Researcher: Which surface of the target does the binder cover?

Modeller: A helix, a neighbouring strand and the loop joining them, on an Lrp/AsnC family transcriptional regulator from Halobacteriales. All structures and binding outcomes here are computed, not measured.

Researcher: The target sequence is: MADTDSSDGGSEDGREDGEPPLDAIRGDPHDRATVTAADAATADRLAALERAGAVEGYVPHVDYDALGLRTALLRVDAHHGNGTTVADDLRDGPGMAVYRTCGRFDVVAVCRFPSTAALERTATRLASDPRVRGHRVAVARHAVVEDGPLDVVGDGD

The 80-residue minibinder starts as: MSEAEIFRALRDQGVNLPEDLSPEQRAAIAEWAREALRRPGEASNMLLEVDGRPRALIIFLSGRFKLAPKLSEEEYRRRR

Predicted starting complex, target first:
């Protein structure tokens, strides 16, 4: 169970011209209402990110292990030209985060499954998929952090 | 595990591979299976050709194997 304050340190004051207002989304996770109630400058910067489309919405920050869900990392090697369609199908299915990736694999997805049987059904479907050359699925032993605080390297680092 | 032990385990689980596999093909399957069994908690597959048709040899998290057909695009869409 992690600290939910993700907007800590947001401020309009001291920001250089043209710099994205990332401070509104830095820090530990927290709910929007708590942030906007405590700091009007942070609320304004968050609203700017929302208007720009950089903040697309809000979801609960969930401990999936506590819900009895297994987290799996799916890595898929697609036949030439098929990476996008495979990624789209995972997005529309079990993928909670889906990436088109460079390197050995074309798609990497974070998925949650209620059981080993559900995971095995997905693994079989991937193996049988004509667009898929191969796959690897690893189950997380536990989550160390998900959606941790944004900690980008600042000036002078 | 030796190659013979790997192939025995596959047969015991109902995975029926052709008897006419080349020595190179048998070695590749055995090596893949040996490496896969060394990684409990990871599922994967190896692409094979059986009687001129593509197949996938899968290992599940439990260490269990399965031989699955590669579907045509139409067949895959139907099973969704």
């Amino acid at each position: 169970m992690a600290d939910t304050d993700s907007s800590d340190g947001g401020s309009e004051d001291g920001r250089e011209d043209g710099e994205p207002p990332l401070d509104a989304i830095r820090g530990d996770p927290h709910d929007r209402a708590t942030v906007t109630a405590a700091d009007a400058a942070t609320a304004d910067r968050l609203a700017a990110l929302e208007r720009a489309g950089a903040v697309e919405g809000y979801v609960p920050h969930v401990d999936y292990d506590a819900l009895g869900l297994r987290t799996a990392l799916l890595r898929v090697d697609a036949h030439h030209g098929n990476g996008t369609t495979v990624a789209d199908d995972l997005r529309d299915g079990p993928g909670m985060a889906v990436y088109r990736t460079c390197g050995r694999f074309d798609v990497v997805a974070v998925c949650r499954f209620p059981s080993t049987a559900a995971l095995e059904r997905t693994a079989t479907r991937l193996a049988s998929d004509p667009r898929v050359r191969g796959h690897r699925v690893a189950v997380a032993r536990h989550a160390v952090v998900e959606d941790g605080p944004l900690d980008v390297v600042g000036d002078g680092d | 595990m030796s190659e013979a032990e790997i192939f025995r385990a596959l047969r015991d689980q109902g995975v029926n591979l052709p008897e006419d596999l080349s020595p190179e093909q048998r070695a590749a399957i055995a090596e893949w299976a040996r490496e896969a069994l060394r990684r409990p908690g990871e599922a994967s597959n190896m692409l094979l050709e059986v009687d001129g048709r593509p197949r996938a040899l899968i290992i599940f998290l439990s260490g269990r194997f399965k031989l699955a057909p590669k579907l045509s695009e139409e067949e895959y869409r139907r099973r969704r």

The first changes are R64Q and E73K. Binder R64 forms a salt bridge with target E120, and binder E73 rests against target P130. Does this design hold on as well as the start?

Modeller: No, it is predicted to hold on less well, and no reliable bound structure emerges. Losing the salt bridge may matter, but the two changes can't be separated.

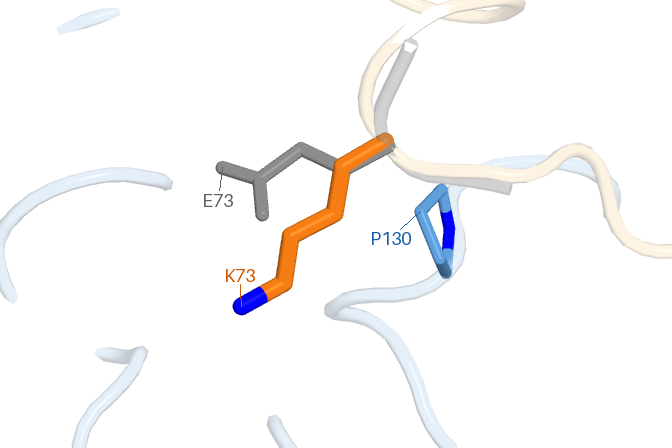
E73K beside target P130, with the old side chain gray, the new one orange and target residues blue. Here and below, any dashes link polar atoms that lie close in one sampled model; the description keeps to bonds found in a majority of the models.

Researcher: Binder P69 makes a backbone hydrogen bond to target S128. Is P69I an upgrade or a downgrade?

Modeller: A large predicted downgrade, with no dependable placement on the target. Proline's rigid ring may shape the backbone leading into the binder's next contact loop.

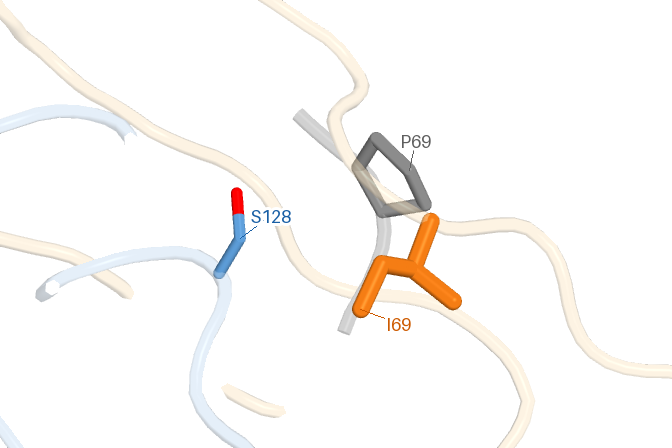
P69I beside target S128.

Researcher: Binder E42 forms salt bridges with target R75 and R136 and touches A138. Binder L71 lies against target S128, their backbones hydrogen-bonded. What are E42A and L71P likely to do to binding?

Modeller: Likely diminish it, and the modelled complex is uncertain. Alanine has no charge and proline no backbone NH to donate, so either could be responsible.

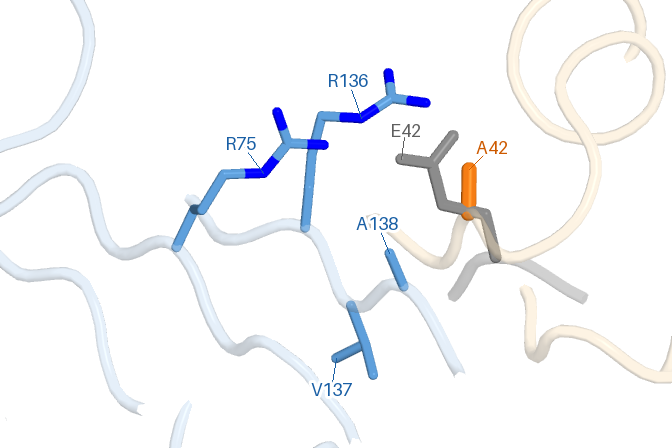
E42A with target R75, R136, V137 and A138.

Researcher: Binder K66, on the third strand, only grazes target T124. Is K66N a better binder, a worse one or equivalent?

Modeller: A worse one, by prediction. N66 makes no lasting contact. Binder Y76 gains contact with target R125, but binder R64 loses its bridge to target E120, so the cost may be indirect.

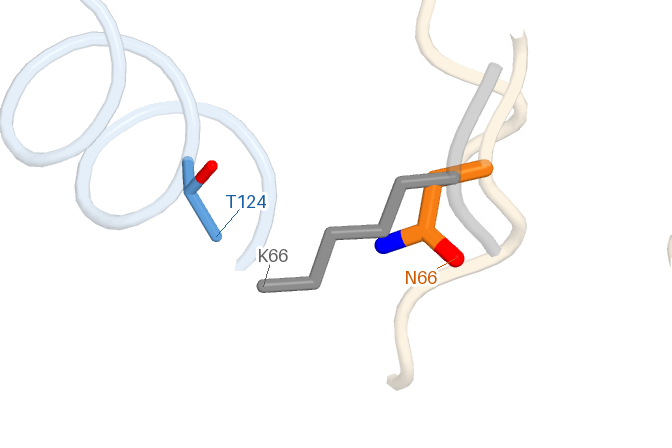
K66N beside target T124.

Researcher: Binder S44 touches target R136. Binder K70, in a loop, hydrogen-bonds to the backbone of target A127, D129 and V132. How do S44Q and K70S look?

Modeller: Very poor: predicted binding deteriorates sharply, leaving no trustworthy arrangement. Serine is probably too short to replace lysine's bonds, though S44Q may contribute.

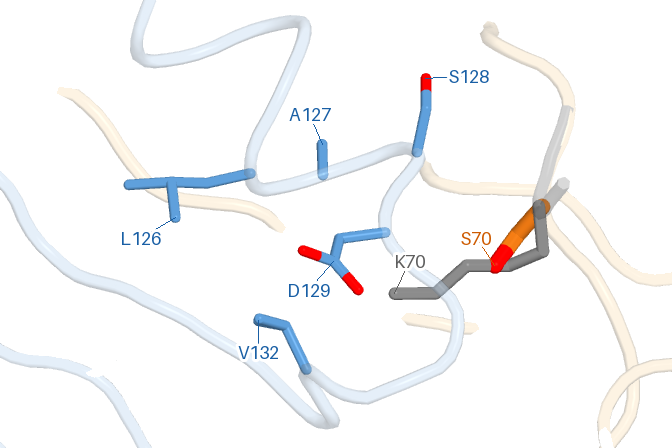
K70S with target L126, A127, S128, D129 and V132.

Researcher: Binder N45, on the first strand, touches target A127 and hydrogen-bonds to target H135's backbone and side chain. Is N45A better, worse or the same?

Modeller: Worse, in the prediction, with the binder's position unresolved. Alanine's side chain cannot hydrogen-bond, which is the likely cost.

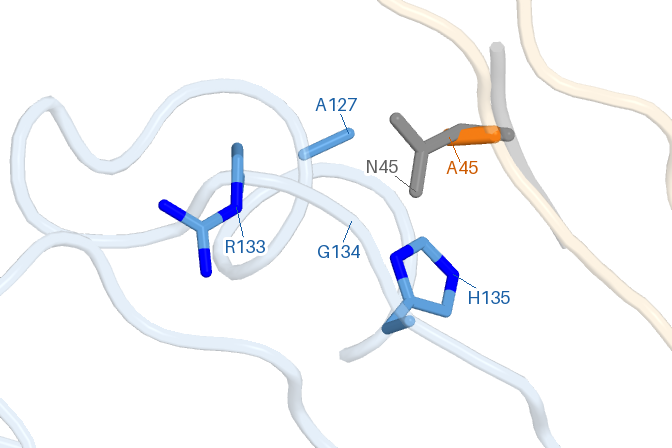
N45A with target A127, R133, G134 and H135.

Researcher: Next are S44E and Y76H. Binder S44 touches target R136, while binder Y76 hydrogen-bonds to target D129 and leans on P130. Does this design hold on as well?

Modeller: Yes, about as well, as modelled. E44 forms a salt bridge with target R136, H76 trades the D129 bond for one to target R131, and binder R80 meets target D89. These bring no clear gain, so the start remains the best design so far.

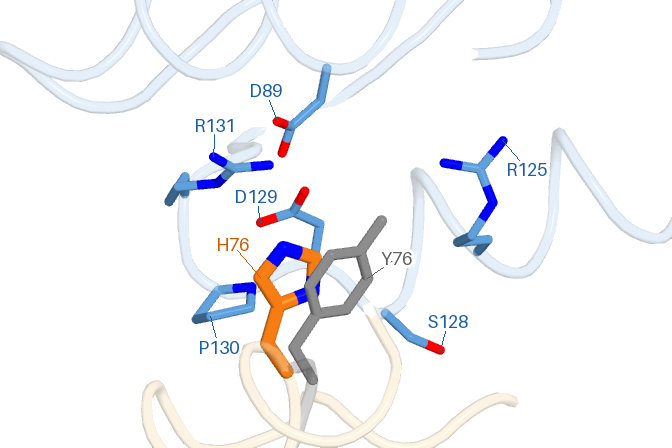
Y76H with target residues including D129, P130 and R131.

Researcher: K70N alone replaces the lysine that bonds to the target backbone at A127, D129 and V132. Upgrade or downgrade?

Modeller: A steep predicted downgrade, without a credible bound structure. Lysine's long, positive side chain probably reaches backbone carbonyls at the end of the target helix, where short, neutral asparagine cannot.

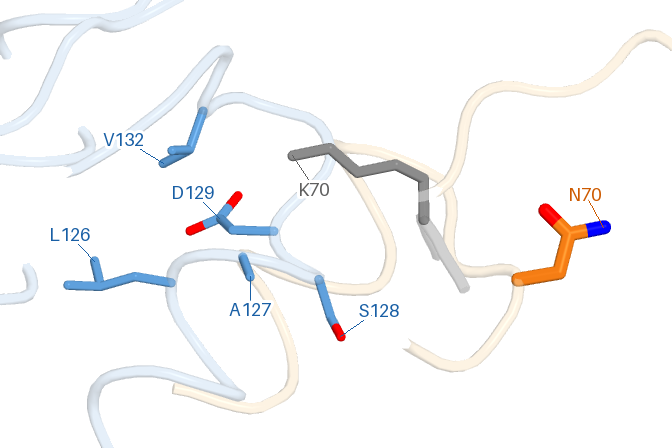
K70N laid onto the earlier design's pose, with target L126, A127, S128, D129 and V132.

Researcher: Binder E73, on the third helix, rests on target P130. What's E73H likely to do?

Modeller: Likely nothing to predicted binding, so it isn't kept. Histidine also rests on P130, suggesting that this contact needs no negative charge.

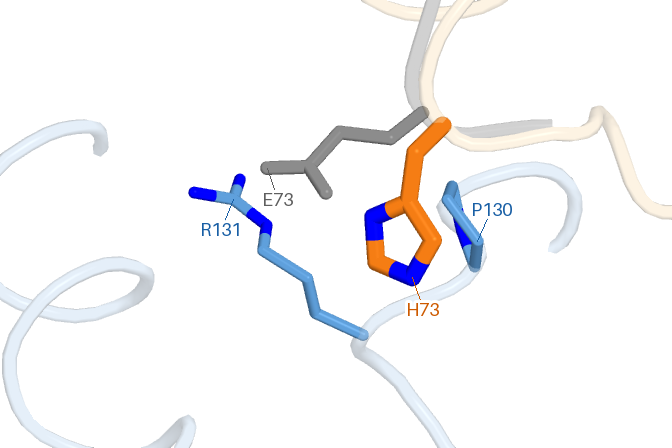
E73H with target P130 and R131.

Researcher: Binder A43, on the first strand, pairs backbone to backbone with target V137. Evaluate A43F: better, worse or equivalent?

Modeller: A better predicted binder, and now the best design so far. F43 keeps that bond and nestles against target A123, H135 and V137, probably filling space between helix and strand. Binder N45 and L61 gain backbone hydrogen bonds to target H135 and E120 respectively, although binder R64 loses its salt bridge.

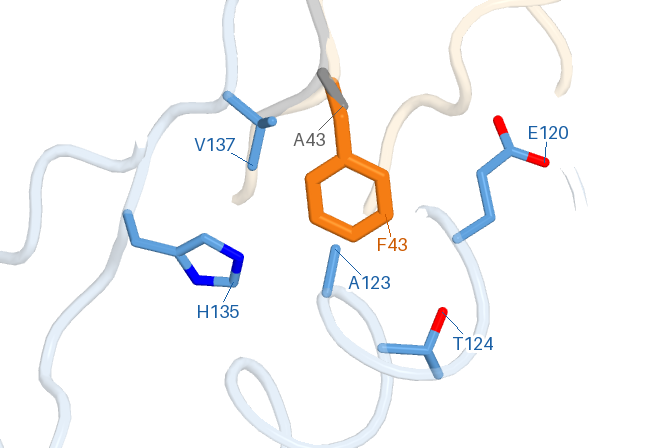
A43F with target E120, A123, T124, H135 and V137.

Researcher: Binder L61 now touches target E120 and V139, and binder R80 sits near the similarly charged target R125. How does adding L61K and R80E look?

Modeller: Very poor: computed binding falls a long way, with no clear docking. R80E should ease repulsion, so I suspect lysine's charge beside nonpolar V139, but neither change is isolated.

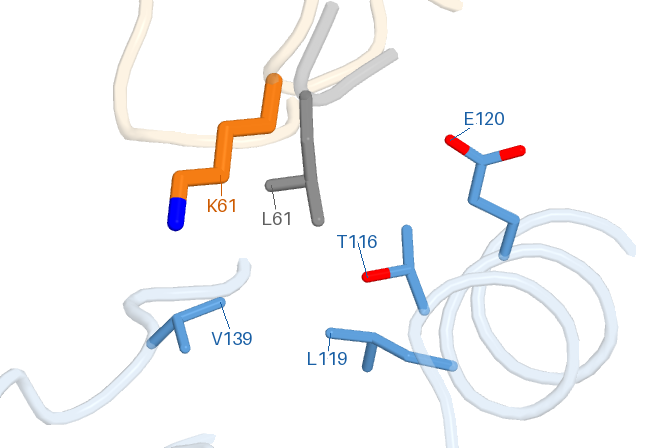
L61K with target T116, L119, E120 and V139.

Researcher: Binder N45 touches target G134 and bonds to H135, while binder E73 now only brushes target P130. With N45S and E73W, is binding better, worse or the same as in the best design so far?

Modeller: Better, by prediction, and both changes join A43F. S45 keeps the H135 bonds, and W73 lies across target P130 and R131. Binder L47 gains a backbone bond with target R133, while binder P69 loses its bond to target S128. Longer strand pairing and the broad ring could each help.

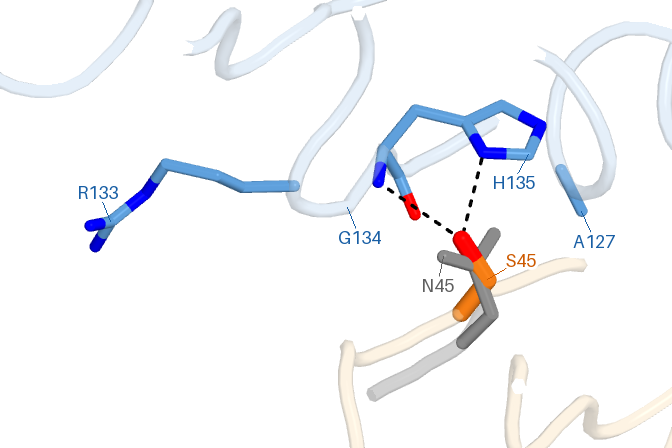
N45S with target A127, R133, G134 and H135.

Researcher: Binder E42 bridges to target R75, and binder K70 retains its bonds to the target backbone. With E42P and K70I, does the design hold on as well?

Modeller: No, it is expected to hold on far less well, and its placement is uncertain. Isoleucine cannot make lysine's hydrogen bonds, consistent with K70N, and proline's loss of the bridge may add to the damage.

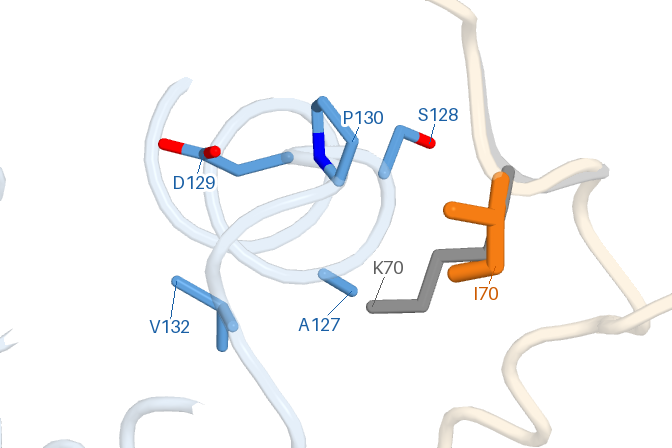
K70I with target A127, S128, D129, P130 and V132.

Researcher: Binder I58, on the second strand, touches target A127, and binder W73 covers target P130 and R131. Are I58F and W73Y an upgrade or a downgrade?

Modeller: A large predicted downgrade. F58 touches target T124 as well as A127, while Y73 keeps only P130. The smaller ring at 73 or extra bulk at 58 may hurt, but the contacts don't explain so large a drop.

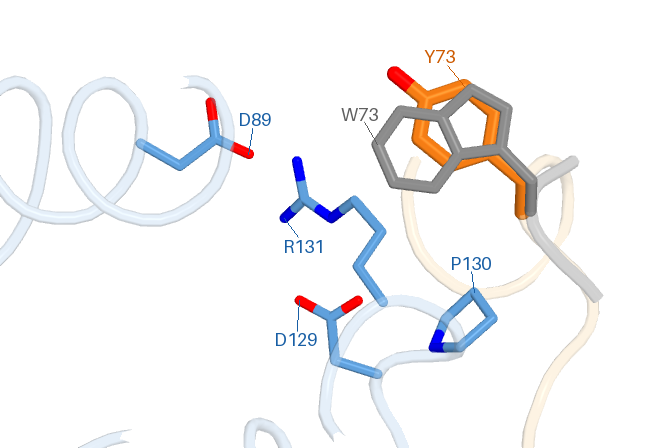
W73Y with target D89, D129, P130 and R131.

Researcher: Binder L47 and L71 lie against target R133 and S128 respectively, each with a backbone hydrogen bond. What are L47E and L71M likely to do?

Modeller: Likely enhance binding, the predictions say, so both are kept. The backbone bonds survive, E47 adds a hydrogen bond to target H79, and M71 shifts its packing to target P130. Binder Y76 switches from target D129 to R131. Glutamate plausibly suits its polar surroundings better than leucine, though either change could supply the gain.

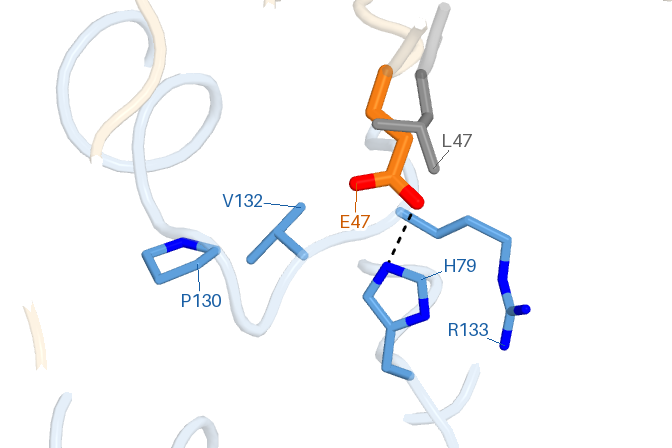
L47E with target H79, P130, V132 and R133.

Researcher: Binder E47 contacts target H79 and R133, and binder S62, in a loop, hardly reaches target E120. Evaluate E47S with S62N: better, worse or equivalent?

Modeller: About equivalent in predicted binding, so neither is kept. S47 loses H79 but hydrogen-bonds to the backbone of target V132 and R133, perhaps compensating. N62 finds no stable partner.

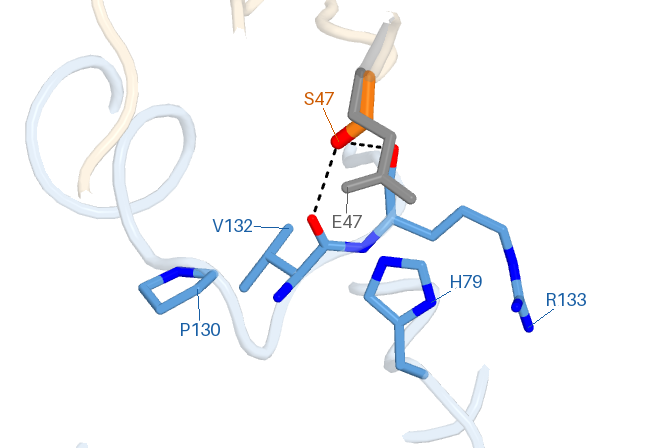
E47S with target H79, P130, V132 and R133.

Researcher: Which design is best overall?

Modeller: The one carrying A43F, N45S, L47E, L71M and E73W, predicted to bind far better than the start, with a confidently modelled interface: MSEAEIFRALRDQGVNLPEDLSPEQRAAIAEWAREALRRPGEFSSMELEVDGRPRALIIFLSGRFKLAPKMSWEEYRRRR

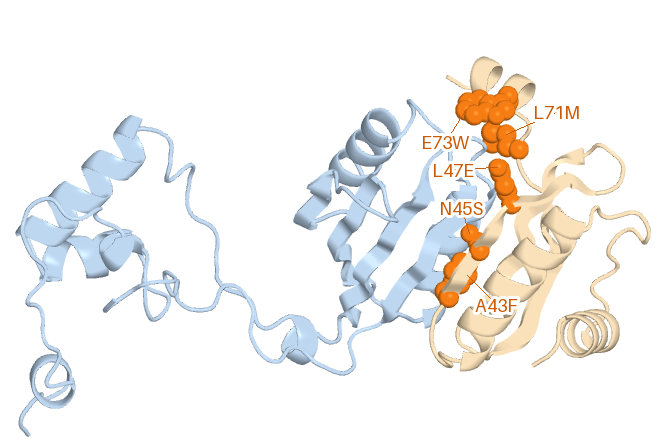
The final complex, target pale blue and binder pale orange, with side chains that differ from the start as orange spheres.

Researcher: What does this target want from a binder?

Modeller: The predictions favor a binder strand paired with target R133, H135 and V137. It carries phenylalanine at 43 to pack between helix and strand, and hydrogen-bonding side chains at 45 and 47, such as serine and glutamate. They favor lysine at binder 70, reaching the backbone where the target helix ends. Around target P130, they favor methionine at binder 71 and tryptophan at 73, though each arrives alongside another change.

They argue against replacing binder K70 or P69, and against N45A and K66N. More tentatively, since the evidence comes from paired changes, they favor keeping binder E42 beside target R75 and avoiding extra bulk at binder 58 or a charge at 61.